# Nanobody substitutions against an HPt domain-containing protein

The target is an HPt domain-containing protein from Gammaproteobacteria.

Target sequence, possibly a single domain: MSDSTIVGDDEVPKWDIALEGLAKEAHRMKGGALNIDDFHRLALDNKIRFDDIMVTMFELCIHGEWQYIKDSTPVKITRETLDQLYVNARLQEKDLRGFTGEWRPVLRDSVATA

Starting nanobody and first reference, numbered sequentially: QVQLVETGGGLVQPGGSLRLSCTASGFTSGFPFMNWVRQAPGKGLEWLSSITGGGDITTYADSVKGRFTISRDNAKNTLYLQMNSLQPDDTAVYFCARGFPFRGKLYLDYWGQGTQVTVSS

Predicted starting complex, target first:
């Protein structure tokens, strides 16, 4: 089945919202884009697995809500990008060695009209 | 070629238990965020439970909370659903599926053929 749909907005897990909230707070406190070390620290401080945070960050990029930037250039993160990073259902720090850039939220609410 | 295969369905009396298994094959990346959903005859899909790739976090729909338990064994690439205290309205085809929640929706991009569970006297 190549197409996807789901039932029940009220019942679906909202962890993407919760984990994004932590990332946004970290971004605000740092005053700038977040790198892998920032996410590792966020995981330790909140007793969350590193790969749960990173999967959420890659998903946010896939949906266009966050942006990954390397060498001052936005780099597109696709579903295919993320699927190729998993090893045994996990997304561990050793498997993200090539992601030396930074993540930042996409700020679109400042556009008044058009 | 990615395949998810559910097993463990069958006929059970009210109050009974079943354990469903879901084995993934052909997907070298693994299945980091997994779900159980069901479809009763003539009805839409109902989300039941989710589990993270590490197994640390599980969530359940109110209709199954306390009766169903999701778990996984990443070494065996297998997802489980333990179903206790089954009732006739649990009768459905049960699917395991990959999908990550986003803004109140769960987008399932791979799922199996399903396994039938029938709860009847």
């Amino acid at each position: 089945m190549s197409d996807s749909t789901i039932v029940g907005d009220d019942e679906v897990p909202k962890w993407d919202i919760a984990l994004e909230g932590l990332a946004k707070e970290a971004h605000r406190m740092k005053g700038g884009a977040l790198n892998i070390d920032d996410f590792h620290r966020l995981a330790l401080d909140n007793k969350i697995r590193f790969d749960d945070i990173m999967v959420t960050m890659f998903e946010l990029c896939i949906h266009g809500e966050w942006q990954y930037i390397k060498d001052s250039t936005p780099v597109k993160i696709t579903r295919e990008t993320l699927d190729q990073l998993y090893v045994n259902a996990r997304l561990q720090e050793k498997d993200l060695r090539g992601f030396t850039g930074e993540w930042r939220p996409v700020l679109r609410d400042s556009v008044a009209t058009a | 070629q990615v395949q998810l295969v559910e097993t463990g369905g069958g006929l059970v009396q009210p109050g009974g238990s079943l354990r469903l298994s879901c084995t993934a094959s052909g997907f070298t990346s693994g299945f980091p965020f997994m779900n159980w959903v069901r479809q009763a005859p003539g009805k839409g899909l109902e989300w039941l439970s989710s589990i993270t790739g590490g197994g640390d976090i599980t969530t359940y729909a109110d209709s199954v909370k306390g009766r169903f338990t999701i778990s996984r064994d990443n070494a065996k690439n297998t997802l489980y659903l333990q179903m206790n205290s089954l009732q006739p309205d649990d009768t459905a085809v049960y699917f395991c599926a990959r999908g990550f929640p986003f803004r109140g929706k769960l987008y399932l991009d791979y799922w199996g053929q399903g396994t039938q569970v029938t709860v009847s006297s």

Nothing here is measured: all structures and effects on binding are a model's predictions.

## 1. G104R and L108V

In the binder's CDR3 loop, G104 grazes target G8, D9, V12 and K14, while L108 brushes target D3, S4 and T5. How do arginine and valine compare?

Result: The candidate comes out ahead in the prediction and becomes the reference. R104 rests against target D9 and K14, despite the lysine's like charge, while V108 only skims target S4. Binder R103 gains a salt bridge to target D16. The added contacts may help, but neither substitution is tested alone.

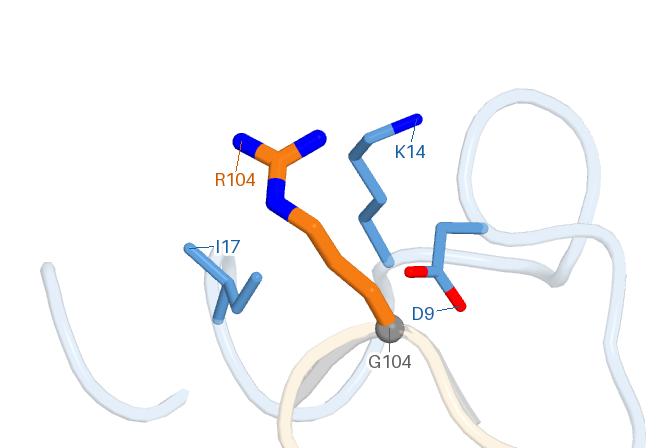
G104R beside target D9, K14 and I17, with the old side chain gray, the new one orange and target residues blue. In every panel, a dashed line is a polar contact in that particular model; only those that persist from model to model count as bonds in the text.

## 2. R104N and D109M

In CDR3, R104 lies against target D9 and K14, and D109 forms a salt bridge with target R79. What happens when both become neutral?

Result: The prediction puts this pair far behind, with no reliable binding pose. Methionine cannot keep the salt bridge, though shortening residue 104 may also matter.

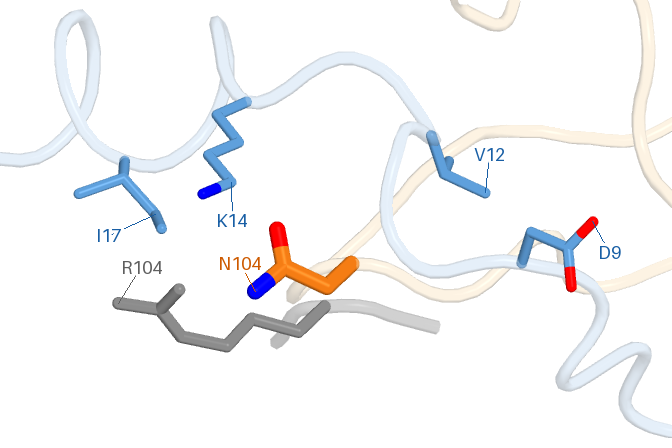
R104N with target D9, V12, K14 and I17.

## 3. D56W and F102Y

CDR2 residue D56 pairs with target R49 near the like-charged target D52. CDR3 residue F102 contacts target L60, H63 and E65. How do larger side chains fare?

Result: They come out far behind, and the model cannot place the binder confidently. The lost charge pair or crowding at either site could be responsible.

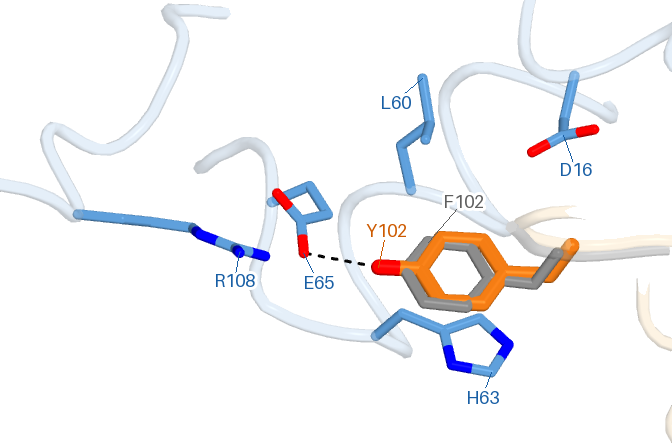
F102Y with target D16, L60, H63, E65 and R108.

## 4. F31L and R103S

F31 in CDR1 grazes target A89. R103 in CDR3 forms salt bridges with target D16, E20 and E65, plus a backbone hydrogen bond to D16. What follows from shrinking both?

Result: This candidate falls far behind in the prediction, without a dependable pose. Removing the positive charge from an acidic patch is the likelier cause, although F31L may contribute.

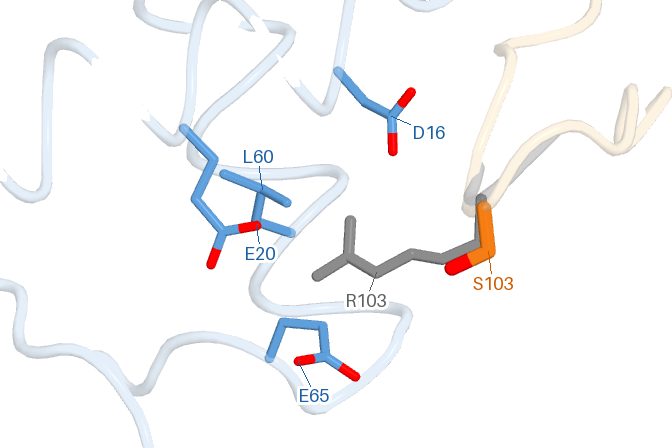
R103S with target D16, E20, L60 and E65.

## 5. F102M

The ring of binder F102 sits against target L60, H63 and E65. What does a flexible methionine do there?

Result: Methionine comes out ahead in the prediction and joins the reference. It keeps target L60 and H63 and trades E65 for D16 and E59, while binder R103 now leans on target E65. A flexible, nonpolar chain probably follows this largely helical surface better than a rigid ring.

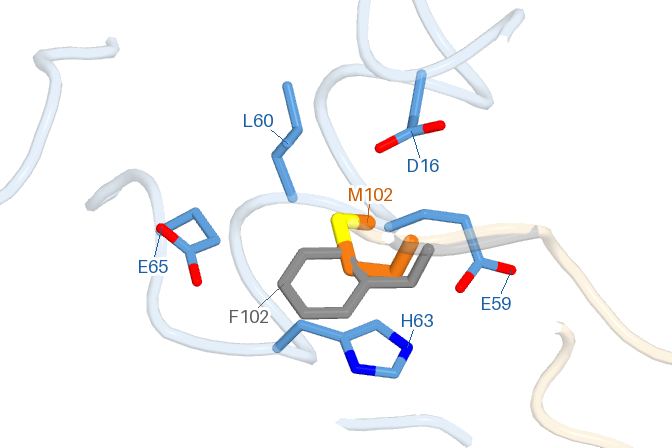
F102M with target D16, E59, L60, H63 and E65.

## 6. R103I

Binder R103 bridges to target D16, E20 and E65, but also lies near the target's positive K24 and R108. How does uncharged isoleucine compare?

Result: It lands far behind, with no trustworthy predicted pose. This single substitution suggests that attraction to the acidic patch outweighs the nearby repulsion.

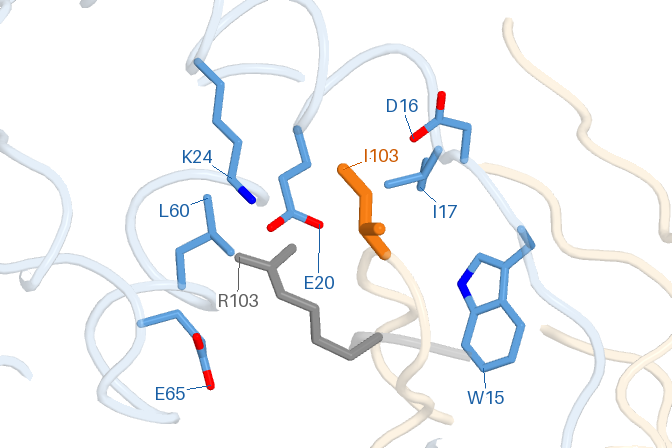
R103I with target residues including D16, E20, K24 and E65.

## 7. M102F and K105R

In CDR3, M102 contacts target D16, E59, L60 and H63, and K105 lies along target I6. What if phenylalanine returns and lysine becomes arginine?

Result: The pair comes out behind in the prediction. F102 exchanges target E59 for E65, and R105 only brushes target I6, V7 and V12. This agrees with candidate 5, though looser contact with I6 may add to the cost.

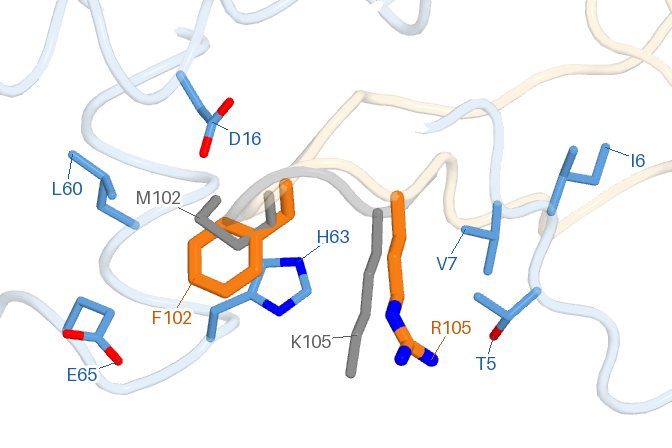
M102F and K105R with target residues including I6, D16, L60, H63 and E65.

## 8. P101Y

CDR3 residue P101 rests on target P13. What is the effect of tyrosine here?

Result: The model ranks it far behind and finds no convincing pose. Proline probably provides a compact fit or a backbone restraint that bulky tyrosine cannot.

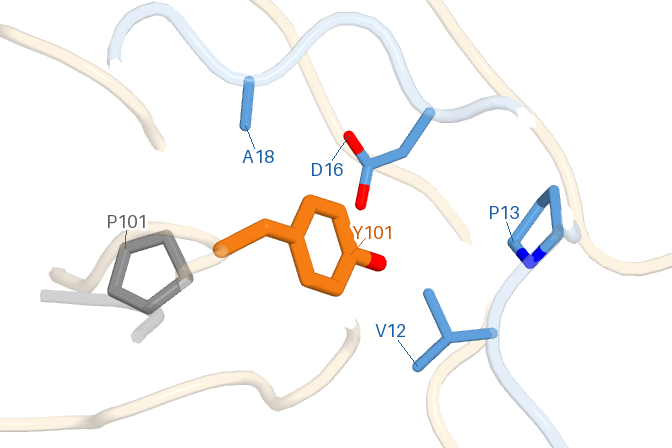
P101Y with target V12, P13, D16 and A18.

## 9. K105Y and L106P

Binder K105 contacts target I6. Its neighbor L106 sits against target V7, and their backbones share a hydrogen bond. How do tyrosine and proline fare beside this target strand?

Result: Together they come out far behind in the prediction. The binder adopts a different pose, and neither new residue holds a consistent target contact. Proline lacks an amide hydrogen and plausibly disrupts strand pairing, but its effect is not separated from tyrosine's.

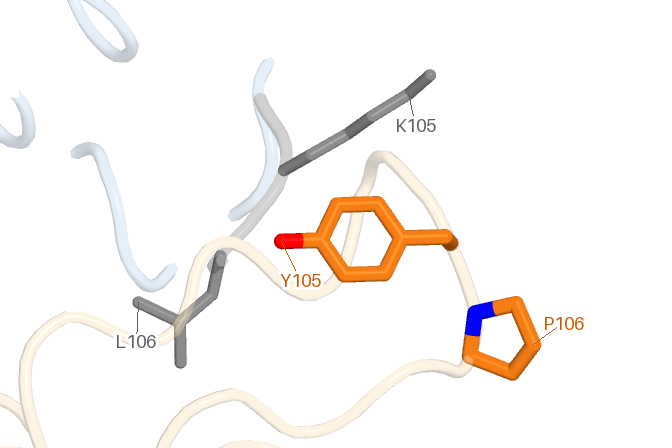
K105Y and L106P, with the reference binder superimposed on the candidate's pose.

## 10. S50Y and G53L

In CDR2, S50 touches target W15, and G53 skims target A89 and R90. What does added bulk do?

Result: It leaves the candidate far behind in the prediction, with its placement uncertain. Either side chain might crowd the interface, or the loop may need glycine's flexibility.

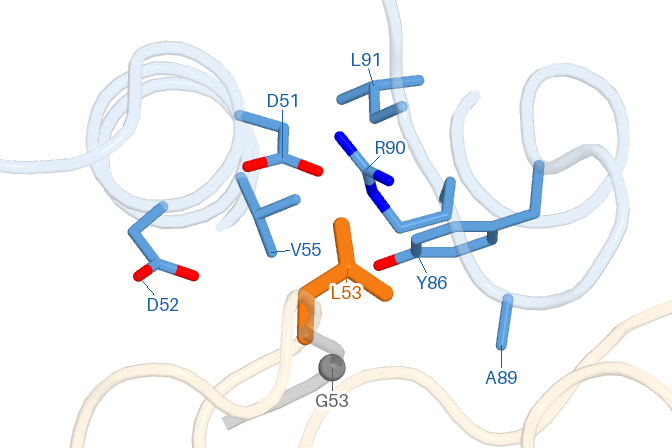
G53L with target residues including D52, V55, Y86, A89 and R90.

## 11. F100L

F100 in CDR3 covers V55, T56 and E59 on a target helix. How does the smaller leucine compare?

Result: Leucine comes out far behind, and the model yields no reliable pose. Hydrophobicity alone seems insufficient, so the ring's size and flat face probably matter.

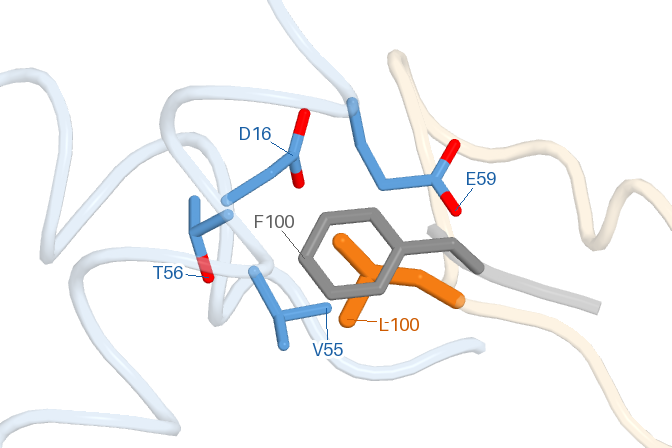
F100L with target D16, V55, T56 and E59.

## 12. P32K and G54D

P32 in CDR1 rests on target Y86, and G54 in CDR2 grazes target R90. What happens when both become charged?

Result: The prediction places this candidate behind. K32 still contacts target Y86, and D54 forms salt bridges with target R49 and R90. However, binder S29 loses its hydrogen bond to the Y86 backbone, and binder D56 and F100 lose packing against target R49 and V55, respectively. The new charge pairs apparently fail to offset those losses.

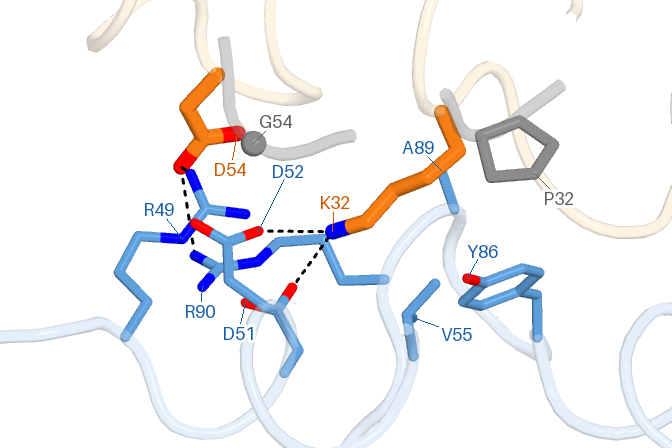
P32K and G54D with target residues including R49, V55, Y86 and R90.

## 13. G30L and T59Y

G30 in CDR1 brushes target A89, while T59 in CDR2 touches target W15. What follows from enlarging both?

Result: The pair comes out ahead in the prediction, and both substitutions enter the reference. Y59 spans target P13 and W15, whereas L30 still only brushes A89. Binder P32 and F100 gain contact with target V55 and W15, respectively, although binder S29 loses hydrogen bonds to target D83 and Y86. Tyrosine's broader nonpolar surface is a plausible reason, but it is not isolated.

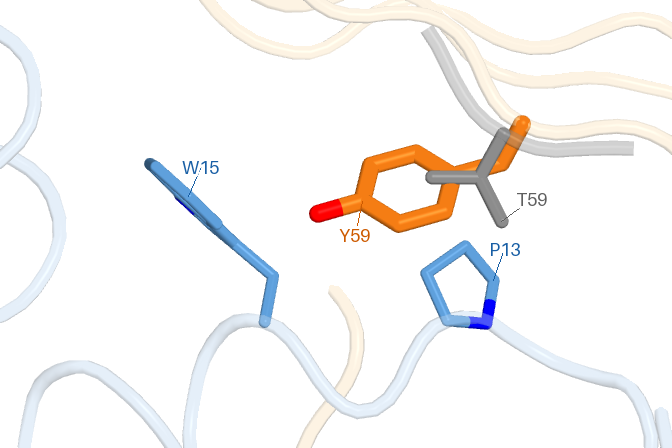
T59Y with target P13 and W15.

## 14. R103K and V108S

Binder R103 bridges to target D16, E20 and E65, and binder V108 pairs backbone to backbone with target T5. How do lysine and serine compare?

Result: They come out behind in the prediction. S108 preserves the backbone bond, but K103 retains a salt bridge only to target E20. Arginine's broad charged group probably spans the acidic patch better than lysine's compact tip, though serine may share the cost.

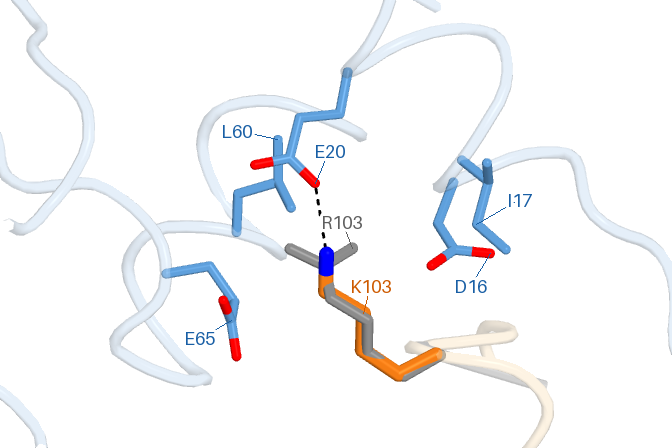
R103K with target D16, I17, E20, L60 and E65.

## 15. F31W and T52F

F31 in CDR1 now contacts target L82, and T52 in CDR2 touches target W15. What do larger, aromatic residues do?

Result: The prediction puts this candidate ahead, making it the reference. W31 lies against target D83, and F52 reaches target W15, D52 and V55, while binder F33 and Y59 give up contact with W15. The phenyl ring may fill the space between W15 and V55 better than threonine, but the gain belongs to the pair.

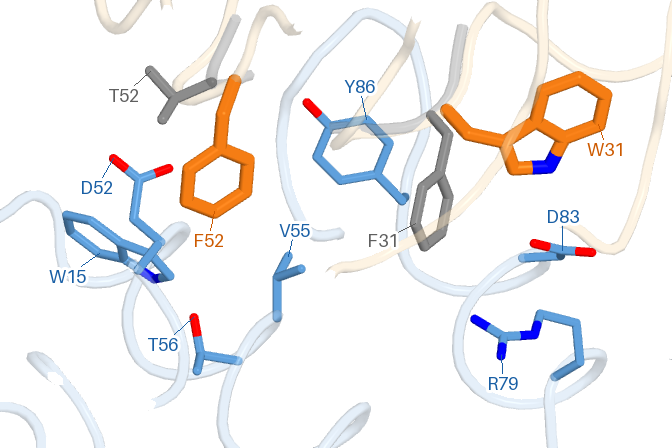
T52F and F31W with target residues including W15, D52, V55 and D83.

## 16. R98K and Y107I

In CDR3, R98 forms a salt bridge with target D83 near the like-charged R79, and Y107 spans target S4, I6 and H63. How do lysine and isoleucine fare?

Result: This pair falls far behind in the prediction. K98 switches its salt bridge to target E59 and presses against R79, while I107 keeps only target H63. The altered charge pairing and reduced packing could both contribute.

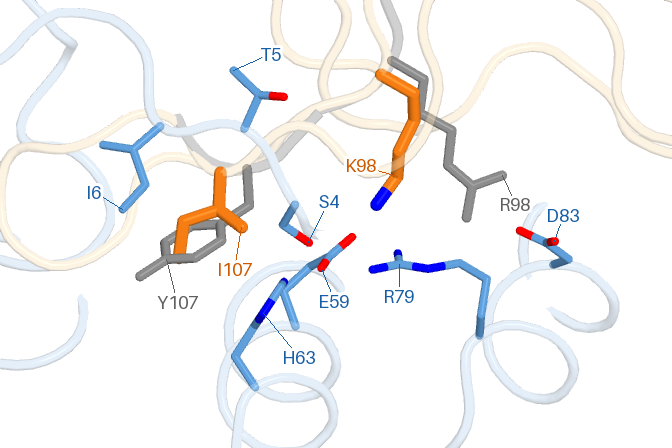
Y107I and R98K with target residues including S4, I6, E59, H63, R79 and D83.

## 17. S50G and Y107R

Binder S50 now just grazes target P13, while binder Y107 contacts target S4, I6 and H63. What changes with glycine and arginine?

Result: The candidate comes out behind in the prediction. G50 makes no lasting target contact, and R107 keeps target I6 and H63 but loses S4. Binder F33 also leaves target P13. Arginine's long chain may only partly replace the ring.

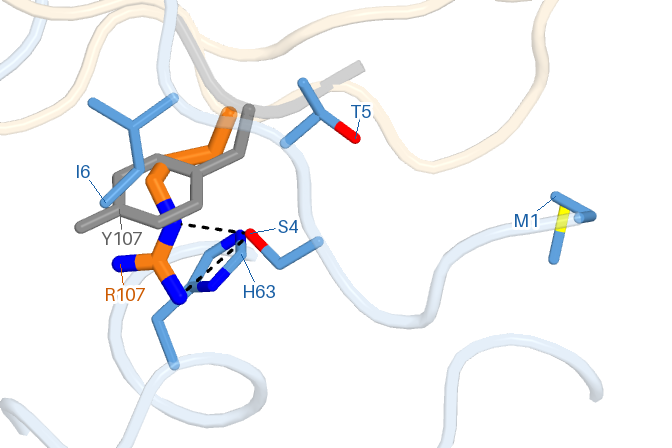
Y107R with target M1, S4, T5, I6 and H63.

## 18. Y107L and D109N

Binder Y107 covers target S4, I6 and H63, and binder D109 pairs with target R79. What do leucine and asparagine do?

Result: The model ranks them far behind. L107 keeps target I6 and H63 but loses S4, and N109 replaces the salt bridge with hydrogen bonds to target S4 and R79. Losing the charge may be costly, as candidate 2 also suggests, but neither candidate isolates it.

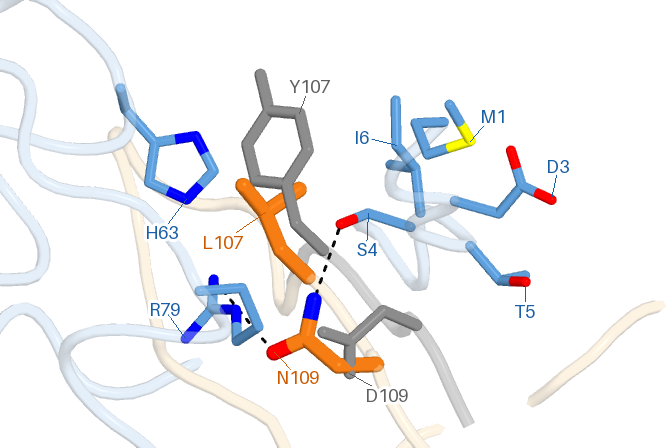
Y107L and D109N with target residues including S4, I6, H63 and R79.

## 19. P101H and M102F

Binder P101 sits on target P13, and binder M102 contacts target D16, E59, L60 and H63. How do aromatic rings at both positions compare?

Result: They come out far behind in the prediction, without a credible pose. Earlier designs hold a pose with F102, so losing proline is the likelier main cause, consistent with candidate 8.

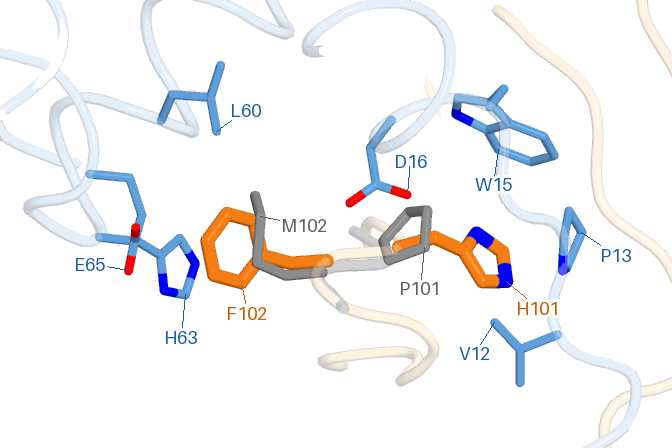
M102F and P101H with target residues including P13, D16, L60, H63 and E65.

## What the predictions favor

Candidate 15 is the best of the series. Carrying G30L, F31W, T52F, T59Y, F102M, G104R and L108V, it comes out far ahead of the start in the prediction, with a confidently modelled interface.

Its sequence: QVQLVETGGGLVQPGGSLRLSCTASGFTSLWPFMNWVRQAPGKGLEWLSSIFGGGDITYYADSVKGRFTISRDNAKNTLYLQMNSLQPDDTAVYFCARGFPMRRKLYVDYWGQGTQVTVSS

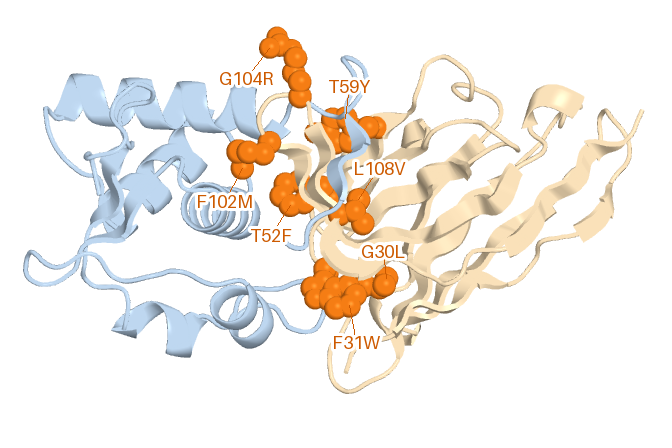
The whole complex, with the target pale blue, the binder pale orange and side chains that differ from the start as orange spheres.

Single substitutions give the clearest evidence, all in CDR3. The predictions favor aromatic F100 against target T56 and E59, compact P101 on target P13, flexible M102 beside target L60 and H63, and R103 at the target's acidic D16, E20 and E65.

Paired substitutions support more tentative preferences. Binder L106 and V108 pair with the target strand at V7 and T5, with aromatic Y107 between them, while binder R98 and D109 complement target D83 and R79. Aromatic residues at binder positions 31, 52 and 59, and arginine at 104, appear in favored pairs.

The predictions disfavor replacing binder R103, even with lysine, shrinking F100 or putting an aromatic ring at 101. Less certainly, they argue against proline in the paired strand, neutralizing D109 and adding bulk at both 50 and 53.